# Mutations in a minibinder against an HPt domain-containing protein

The target is an HPt domain-containing protein from Eubacteriales.

Target sequence: MTLQELYYEIGGDYEQAMRVLRMEKLVDKHIRKMRTNLVVEELIDAGDRIEPSKIFETAHAMKGVCANLGLVGLAGMASELAEEFRPGNRRRLSDEEVKTRIAKIDEAYKRTSDRIRRYEEG

Starting binder sequence: SLEEAHRRLLRRLKDLFYQFGSRNLPEEDQNRLYFVYGPLYNAGPRALADFVLEKVGRLEEAAARGDVEEFRRVLRELFQEVALRF

The two are predicted to dock like this:
């Protein structure tokens, strides 16, 4: 499976990633690193504990990484949480609704990671 | 502490984006600034490399002068090195 085929399967924007990173080798390197991305893991942990400033920081960072790699679905979900917890914004979601959003991010991330794993294996 | 210095670096990067980048950079360079943030966040205190600190300082100086072209040039240098090393 090629890198472009991976991007098609995950619904990603391959051309955005190539425009930003300029080398297919770097897109390949950084998409593979998504499987163990500490920012995503920390967002999930912060959401499980309901730590608002940590949720904002990690969600904002996740949005940045995902947007640059063309992972538009994940970037959108992270962006919504970043806005919910942005300093100065009124919180509108209950703790249970936040945990539901985190669970959806976790599920989407695991699906994307599984596709990347299959790409790495051949 | 090293953790505090790392958090300060991340705050400096966020300030560069929200106070300068979002208003002055084309989308392509805004995307580069977002990308730089992620790997440096993930690296923890390892993000405090001399080249990172030097280039972030130059970005801040360019932003203070409103020098968009210098900011873009330094940002692209920082971006490439971060993408290669982290």
């Amino acid at each position: 499976m090629t890198l472009q085929e991976l991007y098609y399967e995950i619904g990603g924007d391959y051309e955005q990633a190539m425009r930003v990173l300029r080398m297919e080798k770097l897109v390949d390197k950084h998409i593979r690193k998504m499987r163990t991305n500490l920012v995503v893991e920390e967002l999930i942990d912060a959401g499980d504990r309901i730590e608002p400033s940590k949720i904002f920081e990690t969600a904002h960072a996740m949005k940045g990484v995902c947007a640059n790699l063309g992972l538009v679905g994940l970037a959108g979900m992270a962006s919504e949480l970043a806005e919910e917890f942005r300093p100065g914004n009124r919180r509108r979601l209950s703790d249970e609704e936040v945990k539901t959003r985190i669970a959806k991010i976790d599920e989407a991330y695991k699906r994307t990671s599984d596709r990347i794993r299959r790409y790495e294996e051949g | 502490s090293l953790e505090e210095a790392h958090r300060r670096l991340l705050r400096r990067l966020k300030d560069l984006f929200y106070q300068f980048g979002s208003r002055n950079l084309p989308e392509e360079d805004q995307n580069r600034l977002y990308f730089v943030y992620g790997p440096l966040y993930n690296a923890g205190p390892r993000a405090l490399a001399d080249f990172v600190l030097e280039k972030v300082g130059r970005l801040e100086e360019a932003a203070a002068r409103g020098d968009v072209e210098e900011f873009r040039r330094v940002l692209r240098e920082l971006f490439q090195e971060v993408a290669l090393r982290f």

All structures and binding effects described here are computational predictions, not experimental measurements.

(1) With the starting binder as parent, the first mutant changes Phe35 to Gln and Asn42 to Leu, both in helix 2. Phe35 rests against target His30 and Asn68, while Asn42 grazes target Leu38. The pair is predicted to destabilize the complex greatly. No reliable binding geometry emerges, so the loss cannot be traced to particular contacts, and the parent is kept.

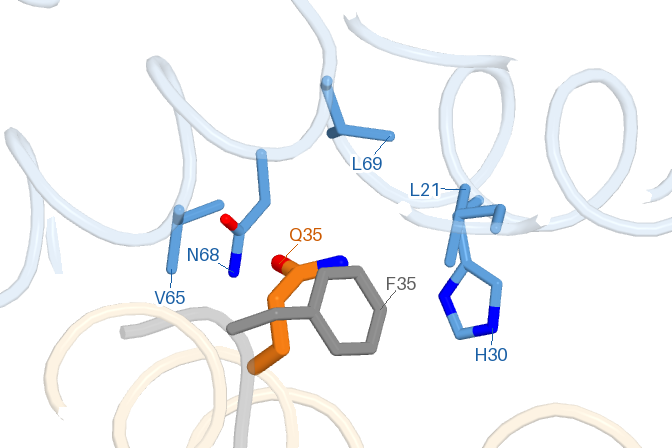
Phe35 to Gln is shown with the old side chain in gray, the new one in orange, and target Leu21, His30, Val65 and Asn68 in blue. Throughout, dashed lines are the polar contacts of just the one model drawn; the text counts only contacts that most of the models share.

(2) The next mutant combines Arg32 to Ala with Phe35 to Tyr in helix 2. Arg32 lightly brushes target Val20 and Asn68, and Phe35 meets target His30 and Asn68. These mutations are expected to hurt and are dropped. The binder's placement is uncertain, leaving open whether the missing arginine or the added hydroxyl matters.

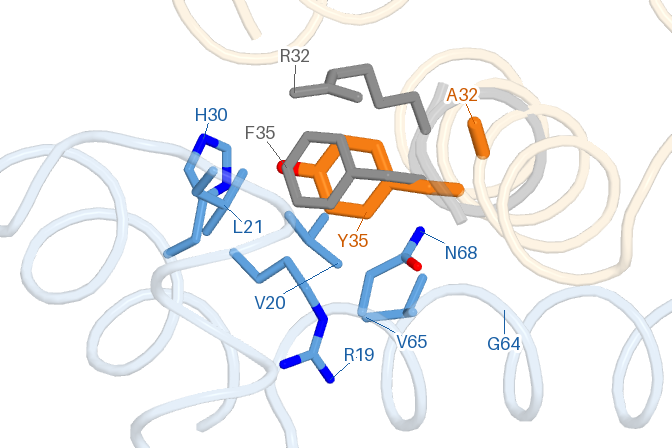
Arg32 to Ala and Phe35 to Tyr appear with target Val20, His30 and Asn68.

(3) Tyr34 to Trp in helix 2 accompanies Phe79 to His in helix 4. Tyr34 lies against target His60 and Gly64, and Phe79 against target Val20 and Leu21. A large stabilization is predicted, and this mutant becomes the parent. Trp34 contacts target His60 and Ala61 and hydrogen-bonds to the former, while His79 hydrogen-bonds to target Asn68. Binder Phe17, Asn31 and Tyr41 gain contacts with target Phe56, Ala67 and Glu42, respectively, although Asn31 loses a backbone hydrogen bond with target Asn68. Both new rings carry a hydrogen-bonding nitrogen, which probably suits this partly polar surface, but their contributions are not separated.

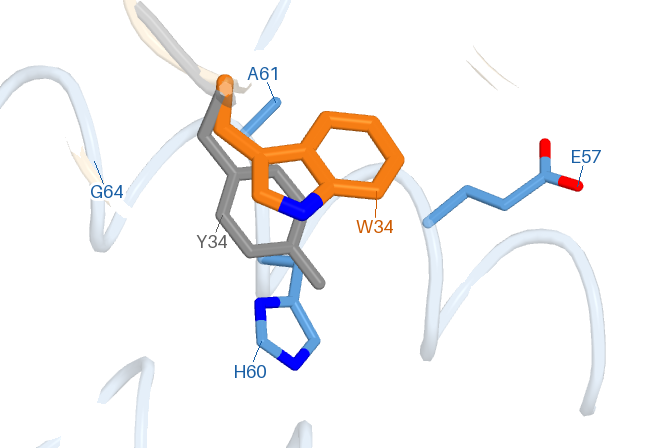
Tyr34 to Trp is shown near target His60, Ala61 and Gly64, with the old binder laid onto the new pose.

(4) This mutant carries Phe35 to Ile and Leu84 to Gln. Phe35 now sits among target Leu21, His30, Val65 and Asn68. Leu84, in helix 4, touches target Leu26 and shares a backbone hydrogen bond with target Lys29. The combination is expected to hurt badly, so the parent stands. A branched isoleucine may substitute poorly for a flat ring, but there is no dependable structure to confirm this.

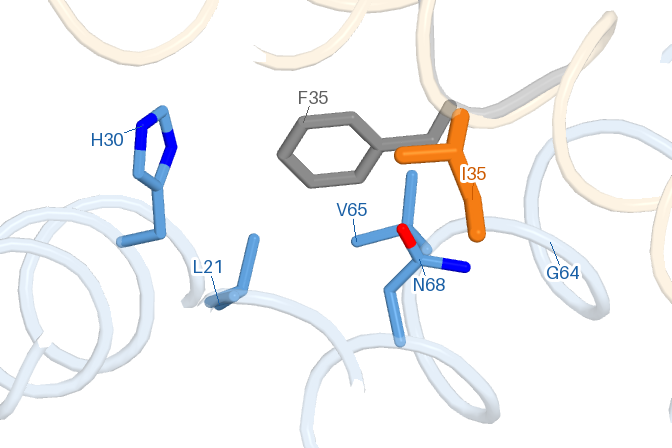
Phe35 to Ile is shown near target His30, Val65 and Asn68, with the mutant laid onto the parent's pose.

(5) Phe35 to His is paired with Phe86 to Gln at the binder's C-terminus. Phe35 contacts target Leu21, His30, Val65 and Asn68, and Phe86 has a backbone hydrogen bond with target Lys33. The mutant is predicted to destabilize the complex severely and is discarded. The binder shifts, so that His35 meets target Gly64 and Gln86 adds a hydrogen bond to target Asn68. Binder Phe17 and Tyr18 lose contact with target His60 and Phe56, respectively. Binder Glu27 swaps its salt bridge from target Lys63 to Arg86 and nears the like-charged target Glu83. A smaller, more polar ring at position 35 may anchor the helix poorly, though either mutation could cause the shift.

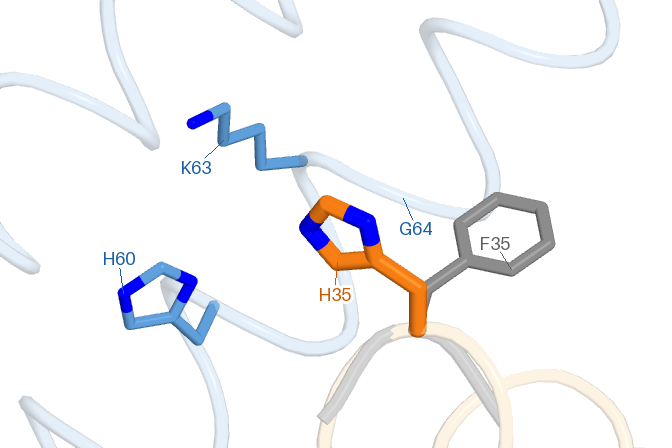
Phe35 to His is shown near target His60, Lys63 and Gly64, with the old binder laid onto the new pose.

(6) Here the mutations are Gly38 to Ala, in helix 2, and Leu84 to Glu. Gly38 only skims target Val39, while Leu84 touches target Leu26 and has its backbone bond with target Lys29. Together they are expected to help, and both pass into the new parent. Ala38 lightly touches target Val39 and Val65, and Glu84 preserves the leucine's contacts. These small differences explain little, although alanine may steady the helix better than flexible glycine.

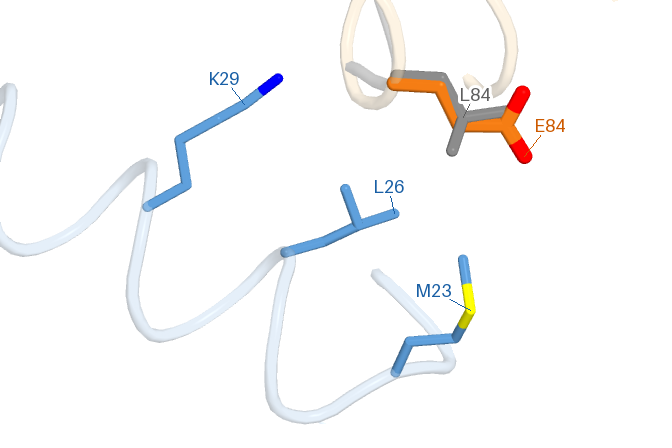
Leu84 to Glu appears beside target Met23, Leu26 and Lys29.

(7) Phe35 to Met comes with Ala83 to Ile in helix 4. Phe35 lies against target Leu21, His30, Val65 and Asn68, and Ala83 has backbone hydrogen bonds with target Lys29 and His30. Predicted stability is about unchanged, and the parent is retained. Met35 keeps the ring's partners except target Leu21. Ile83 keeps the backbone bonds and leans on target Leu21, Leu26 and His30, while binder Asn31 regains its backbone bond with target Asn68. Long, flexible methionine may fill much of the ring's space, or the isoleucine may offset a loss.

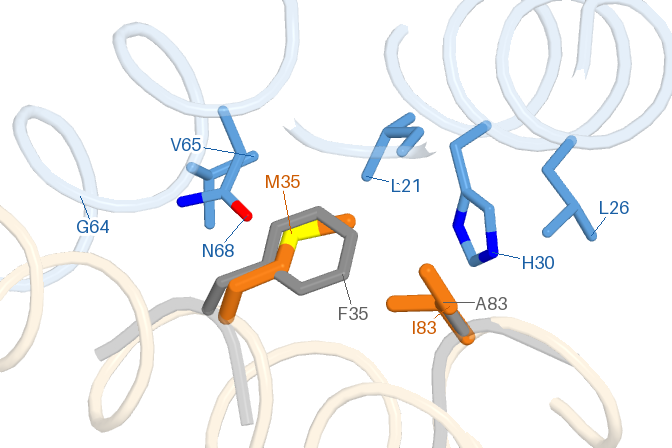
Phe35 to Met and Ala83 to Ile are drawn with target Leu21, Leu26, His30, Val65 and Asn68.

(8) The next pair is Trp34 to Phe and Arg85 to Tyr. Trp34 covers target His60 and Ala61 and hydrogen-bonds to the histidine, whereas Arg85, in helix 4, hardly reaches target Lys29. Strong destabilization is predicted, and neither mutation is kept. Phe34 touches the same residues without the hydrogen bond, and Tyr85 remains peripheral. Binder Phe35 loses target Val65, while binder Asn31 gains a backbone bond with target Asn68. Loss of the broad indole ring and its NH donor is a plausible cause, though it is not tested alone.

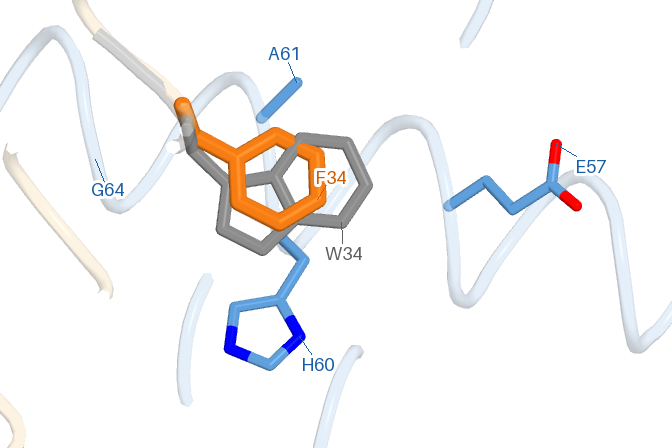
Trp34 to Phe appears with target Glu57, His60, Ala61 and Gly64.

(9) Trp34 to Tyr is combined with Ala83 to Ile. In the parent, Trp34 engages target His60 and Ala61, and Ala83 has backbone bonds with target Lys29 and His30. This mutant is expected to hurt greatly and is set aside. Tyr34 contacts target His60, Ala61 and Gly64 but lacks the hydrogen bond. Binder Ile83 and Asn31 make the contacts they gain in the neutral seventh mutant, which suggests that tyrosine cannot reproduce tryptophan's shape and donor position.

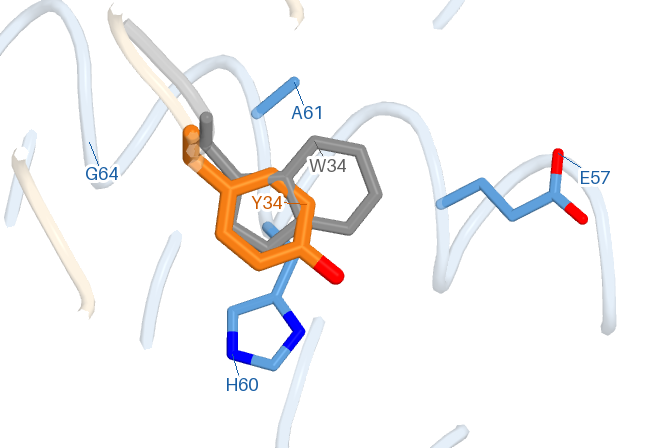
Trp34 to Tyr is drawn beside target Glu57, His60, Ala61 and Gly64.

(10) This mutant changes Phe17 to Tyr in helix 1 and Glu27 to Gln in helix 2. Phe17 rests on target Phe56 and His60, and Glu27 forms a salt bridge with target Lys63. Little net effect is expected, so the parent remains. Tyr17 stays on target Phe56 and hydrogen-bonds to target His60 and Arg86, while Gln27 only grazes the lysine. The new hydrogen bonds may balance the lost charge pair.

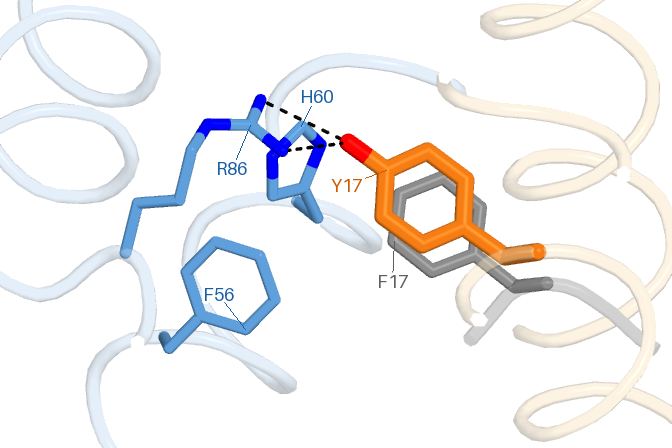
Phe17 to Tyr appears among target Phe56, His60 and Arg86.

(11) Gln30 to Met and Asn31 to Ser alter neighbors in helix 2. Gln30 brushes target His60, and Asn31 fits against target Gly64 and Ala67. The prediction is a much less stable complex, and the pair is dropped. Met30 finds no consistent partner, while Ser31 makes backbone and side-chain hydrogen bonds with target Asn68. These may fail to replace asparagine's fit over the small target residues, although the methionine could also contribute.

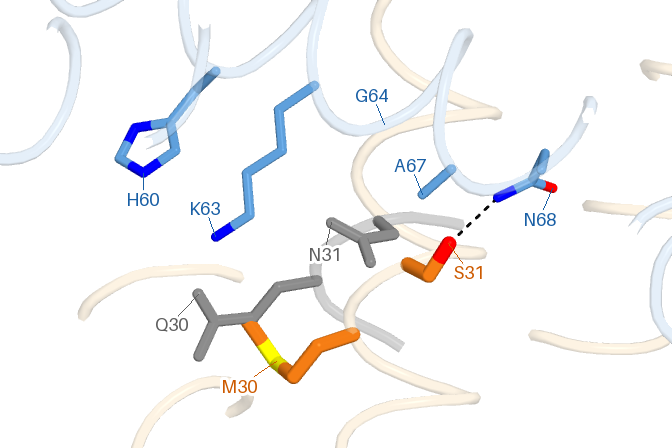
Gln30 to Met and Asn31 to Ser are shown with target His60, Gly64, Ala67 and Asn68.

(12) Farther along helix 2, Pro39 to Val joins Asn42 to Gln. Pro39 has no lasting target contact, while Asn42 touches target Leu38 and hydrogen-bonds to its backbone. The mutant is predicted to stabilize the complex and becomes the parent. Gln42 keeps those interactions and also bonds to the backbone of target Thr36. Val39 grazes target His30, and binder Phe35 loses target Leu21. The longer amide's reach may help, as may removing a proline, which interrupts helical hydrogen bonding.

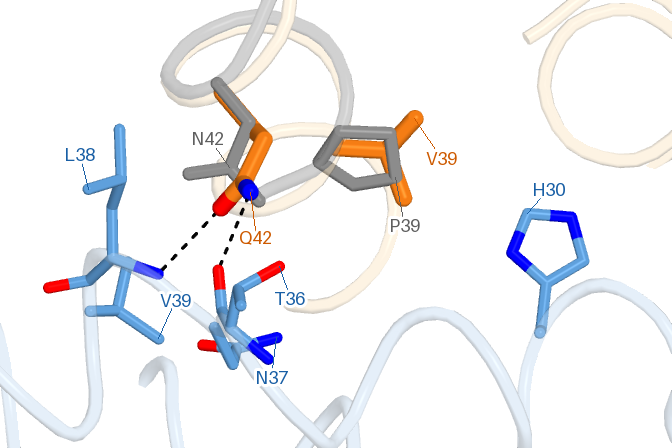
Pro39 to Val and Asn42 to Gln appear with target His30, Thr36 and Leu38.

(13) Tyr41 to Arg, in helix 2, is tested with Glu84 to Ile. Tyr41 lies across target Leu38, Val39 and Glu42 and hydrogen-bonds to the glutamate. Glu84 touches target Leu26 and has a backbone bond with target Lys29. The pair is expected neither to help nor to hurt and is not adopted. Arg41 forms a salt bridge with target Glu42, perhaps compensating for the lost ring contacts, while Ile84 keeps the existing interactions.

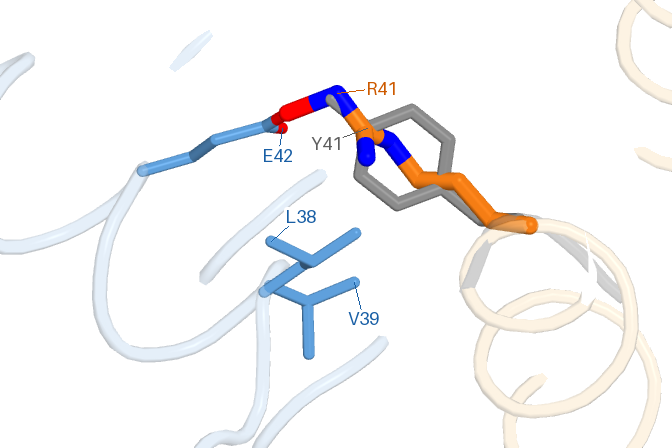
Tyr41 to Arg is drawn with target Leu38, Val39 and Glu42.

(14) The mutations here are Lys14 to Val, in helix 1, and Val39 to Thr. Lys14 makes a salt bridge with target Glu57, and Val39 skims target His30. Predicted stability stays about level, and the parent is unchanged. Val14 still touches the glutamate, and Thr39 remains marginal. Binder Arg11 takes over the salt bridge, which may explain why the lysine can be spared.

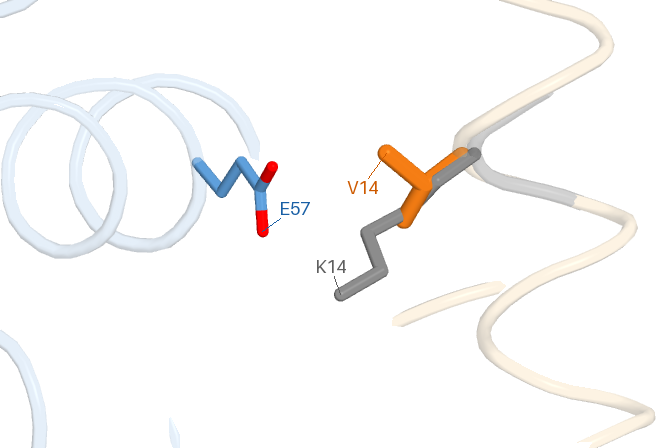
Lys14 to Val appears beside target Glu57.

(15) Tyr41 to His accompanies Phe86 to Asp. Tyr41 contacts target Leu38, Val39 and Glu42, and Phe86 has its backbone bond with target Lys33. No appreciable change is predicted, so the parent stays. His41 loses target Val39 but keeps the other contacts, including the hydrogen bond to Glu42. Asp86 trades the backbone bond for a salt bridge with target Lys29, with which binder Arg85 gains a backbone bond. These exchanges may roughly cancel.

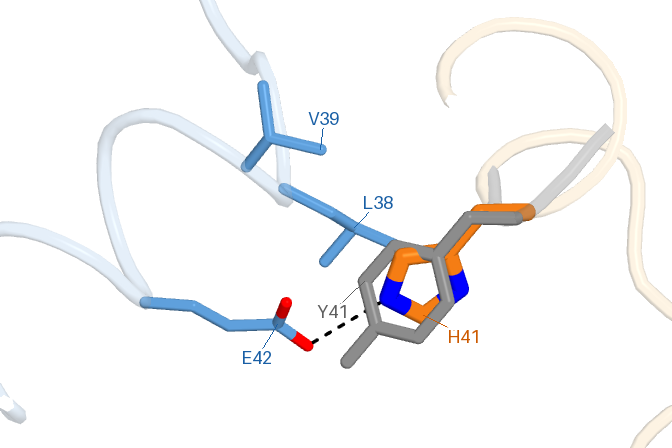
Tyr41 to His is shown against target Leu38, Val39 and Glu42.

(16) This mutant pairs Phe35 to Leu with Ala83 to Asn. Phe35 touches target His30, Val65 and Asn68, and Ala83 has backbone bonds with target Lys29 and His30. The mutations are predicted to destabilize the complex and are not kept. Asn83 preserves the backbone bonds, but Leu35 reaches only target Val65 and Asn68. Hydrophobicity may therefore be insufficient without contact with the histidine, although a cost from Asn83 is possible.

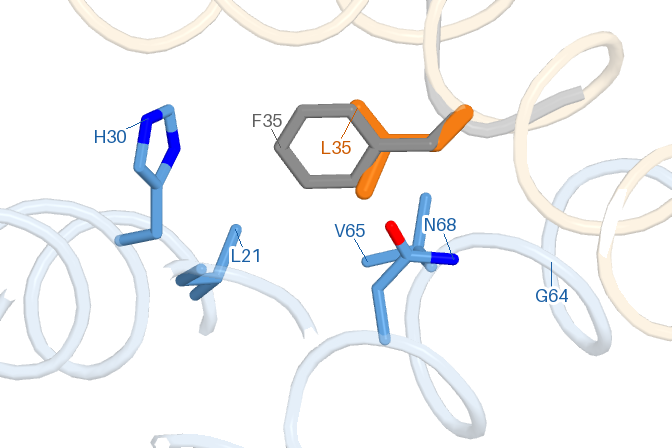
Phe35 to Leu appears among target His30, Val65 and Asn68.

(17) Phe35 to Gln is now combined with Arg85 to Trp. Phe35 spans target His30, Val65 and Asn68, while Arg85 scarcely meets target Lys29. The combination is expected to hurt, leaving the parent in place. Gln35 keeps target Val65 and Asn68, hydrogen-bonding to the latter, but loses His30. Trp85 stays peripheral, and binder Asn31 loses target Ala67. The added hydrogen bond apparently does not repay the lost contacts.

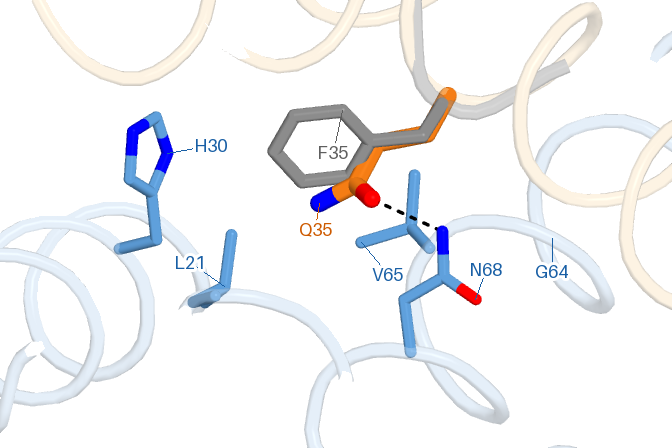
Phe35 to Gln is drawn with target His30, Val65 and Asn68.

(18) Phe35 to Tyr is paired with Glu84 to Tyr. Phe35 meets target His30, Val65 and Asn68, and Glu84 engages target Leu26 and Lys29. The predicted effect is roughly neutral, and the parent is retained. Tyr35 hydrogen-bonds to target His30 and still rests on Val65 and Asn68, while Tyr84 keeps only the backbone bond with target Lys29. Tyrosine at position 35 may be tolerated because it preserves the ring's partners. The loss in the second mutant could then reflect its other mutation or its different parent.

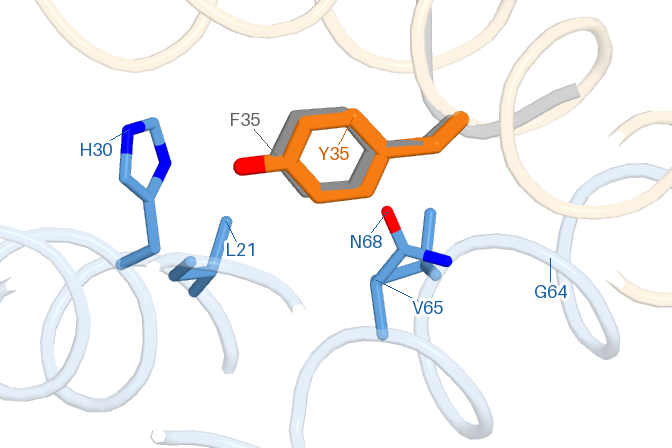
Phe35 to Tyr appears beside target His30, Val65 and Asn68.

The best design overall is the twelfth mutant, which is predicted to form a far more stable complex than the starting binder, with a confidently modelled interface. It carries Tyr34 to Trp, Gly38 to Ala, Pro39 to Val, Asn42 to Gln, Phe79 to His and Leu84 to Glu.

Final binder sequence: SLEEAHRRLLRRLKDLFYQFGSRNLPEEDQNRLWFVYAVLYQAGPRALADFVLEKVGRLEEAAARGDVEEFRRVLRELHQEVAERF

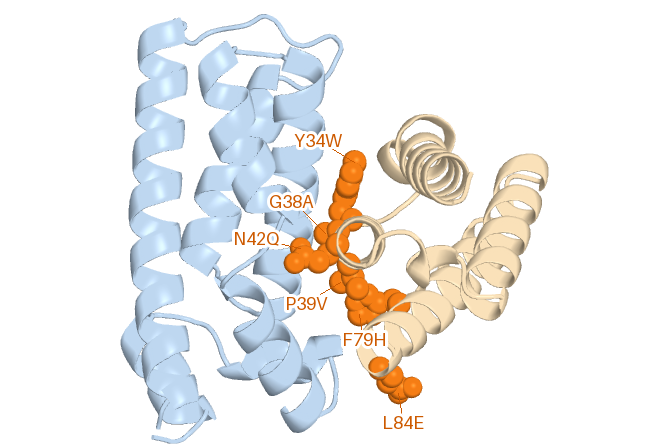
The whole final complex shows the target in pale blue and the binder in pale orange, with side chains that differ from the start as orange spheres.

The predictions favor an interface centered on binder helix 2, although paired mutations make each individual preference an inference. They favor tryptophan at position 34, covering target His60 and Ala61 while hydrogen-bonding to the histidine. Position 35 does best with a side chain spanning target His30, Val65 and Asn68: phenylalanine, or in some settings methionine or tyrosine. Also favored are Asn31 against target Gly64 and Ala67, a small Ala38 against target Val39, valine or threonine in place of Pro39, and Gln42 reaching the backbone of target Thr36 and Leu38. Position 41 accepts tyrosine, histidine or arginine as a partner for target Glu42.

On the flanks, the favored design places binder Phe17 and Tyr18 on target Phe56, a positive charge near target Glu57, and binder His79 within hydrogen-bonding reach of target Asn68. Binder positions 83, 84 and 86 act largely through backbone hydrogen bonds and tolerate varied side chains. The predictions argue against smaller aromatic rings at position 34, against glutamine, histidine, leucine or isoleucine at position 35, and against combining methionine at position 30 with serine at position 31.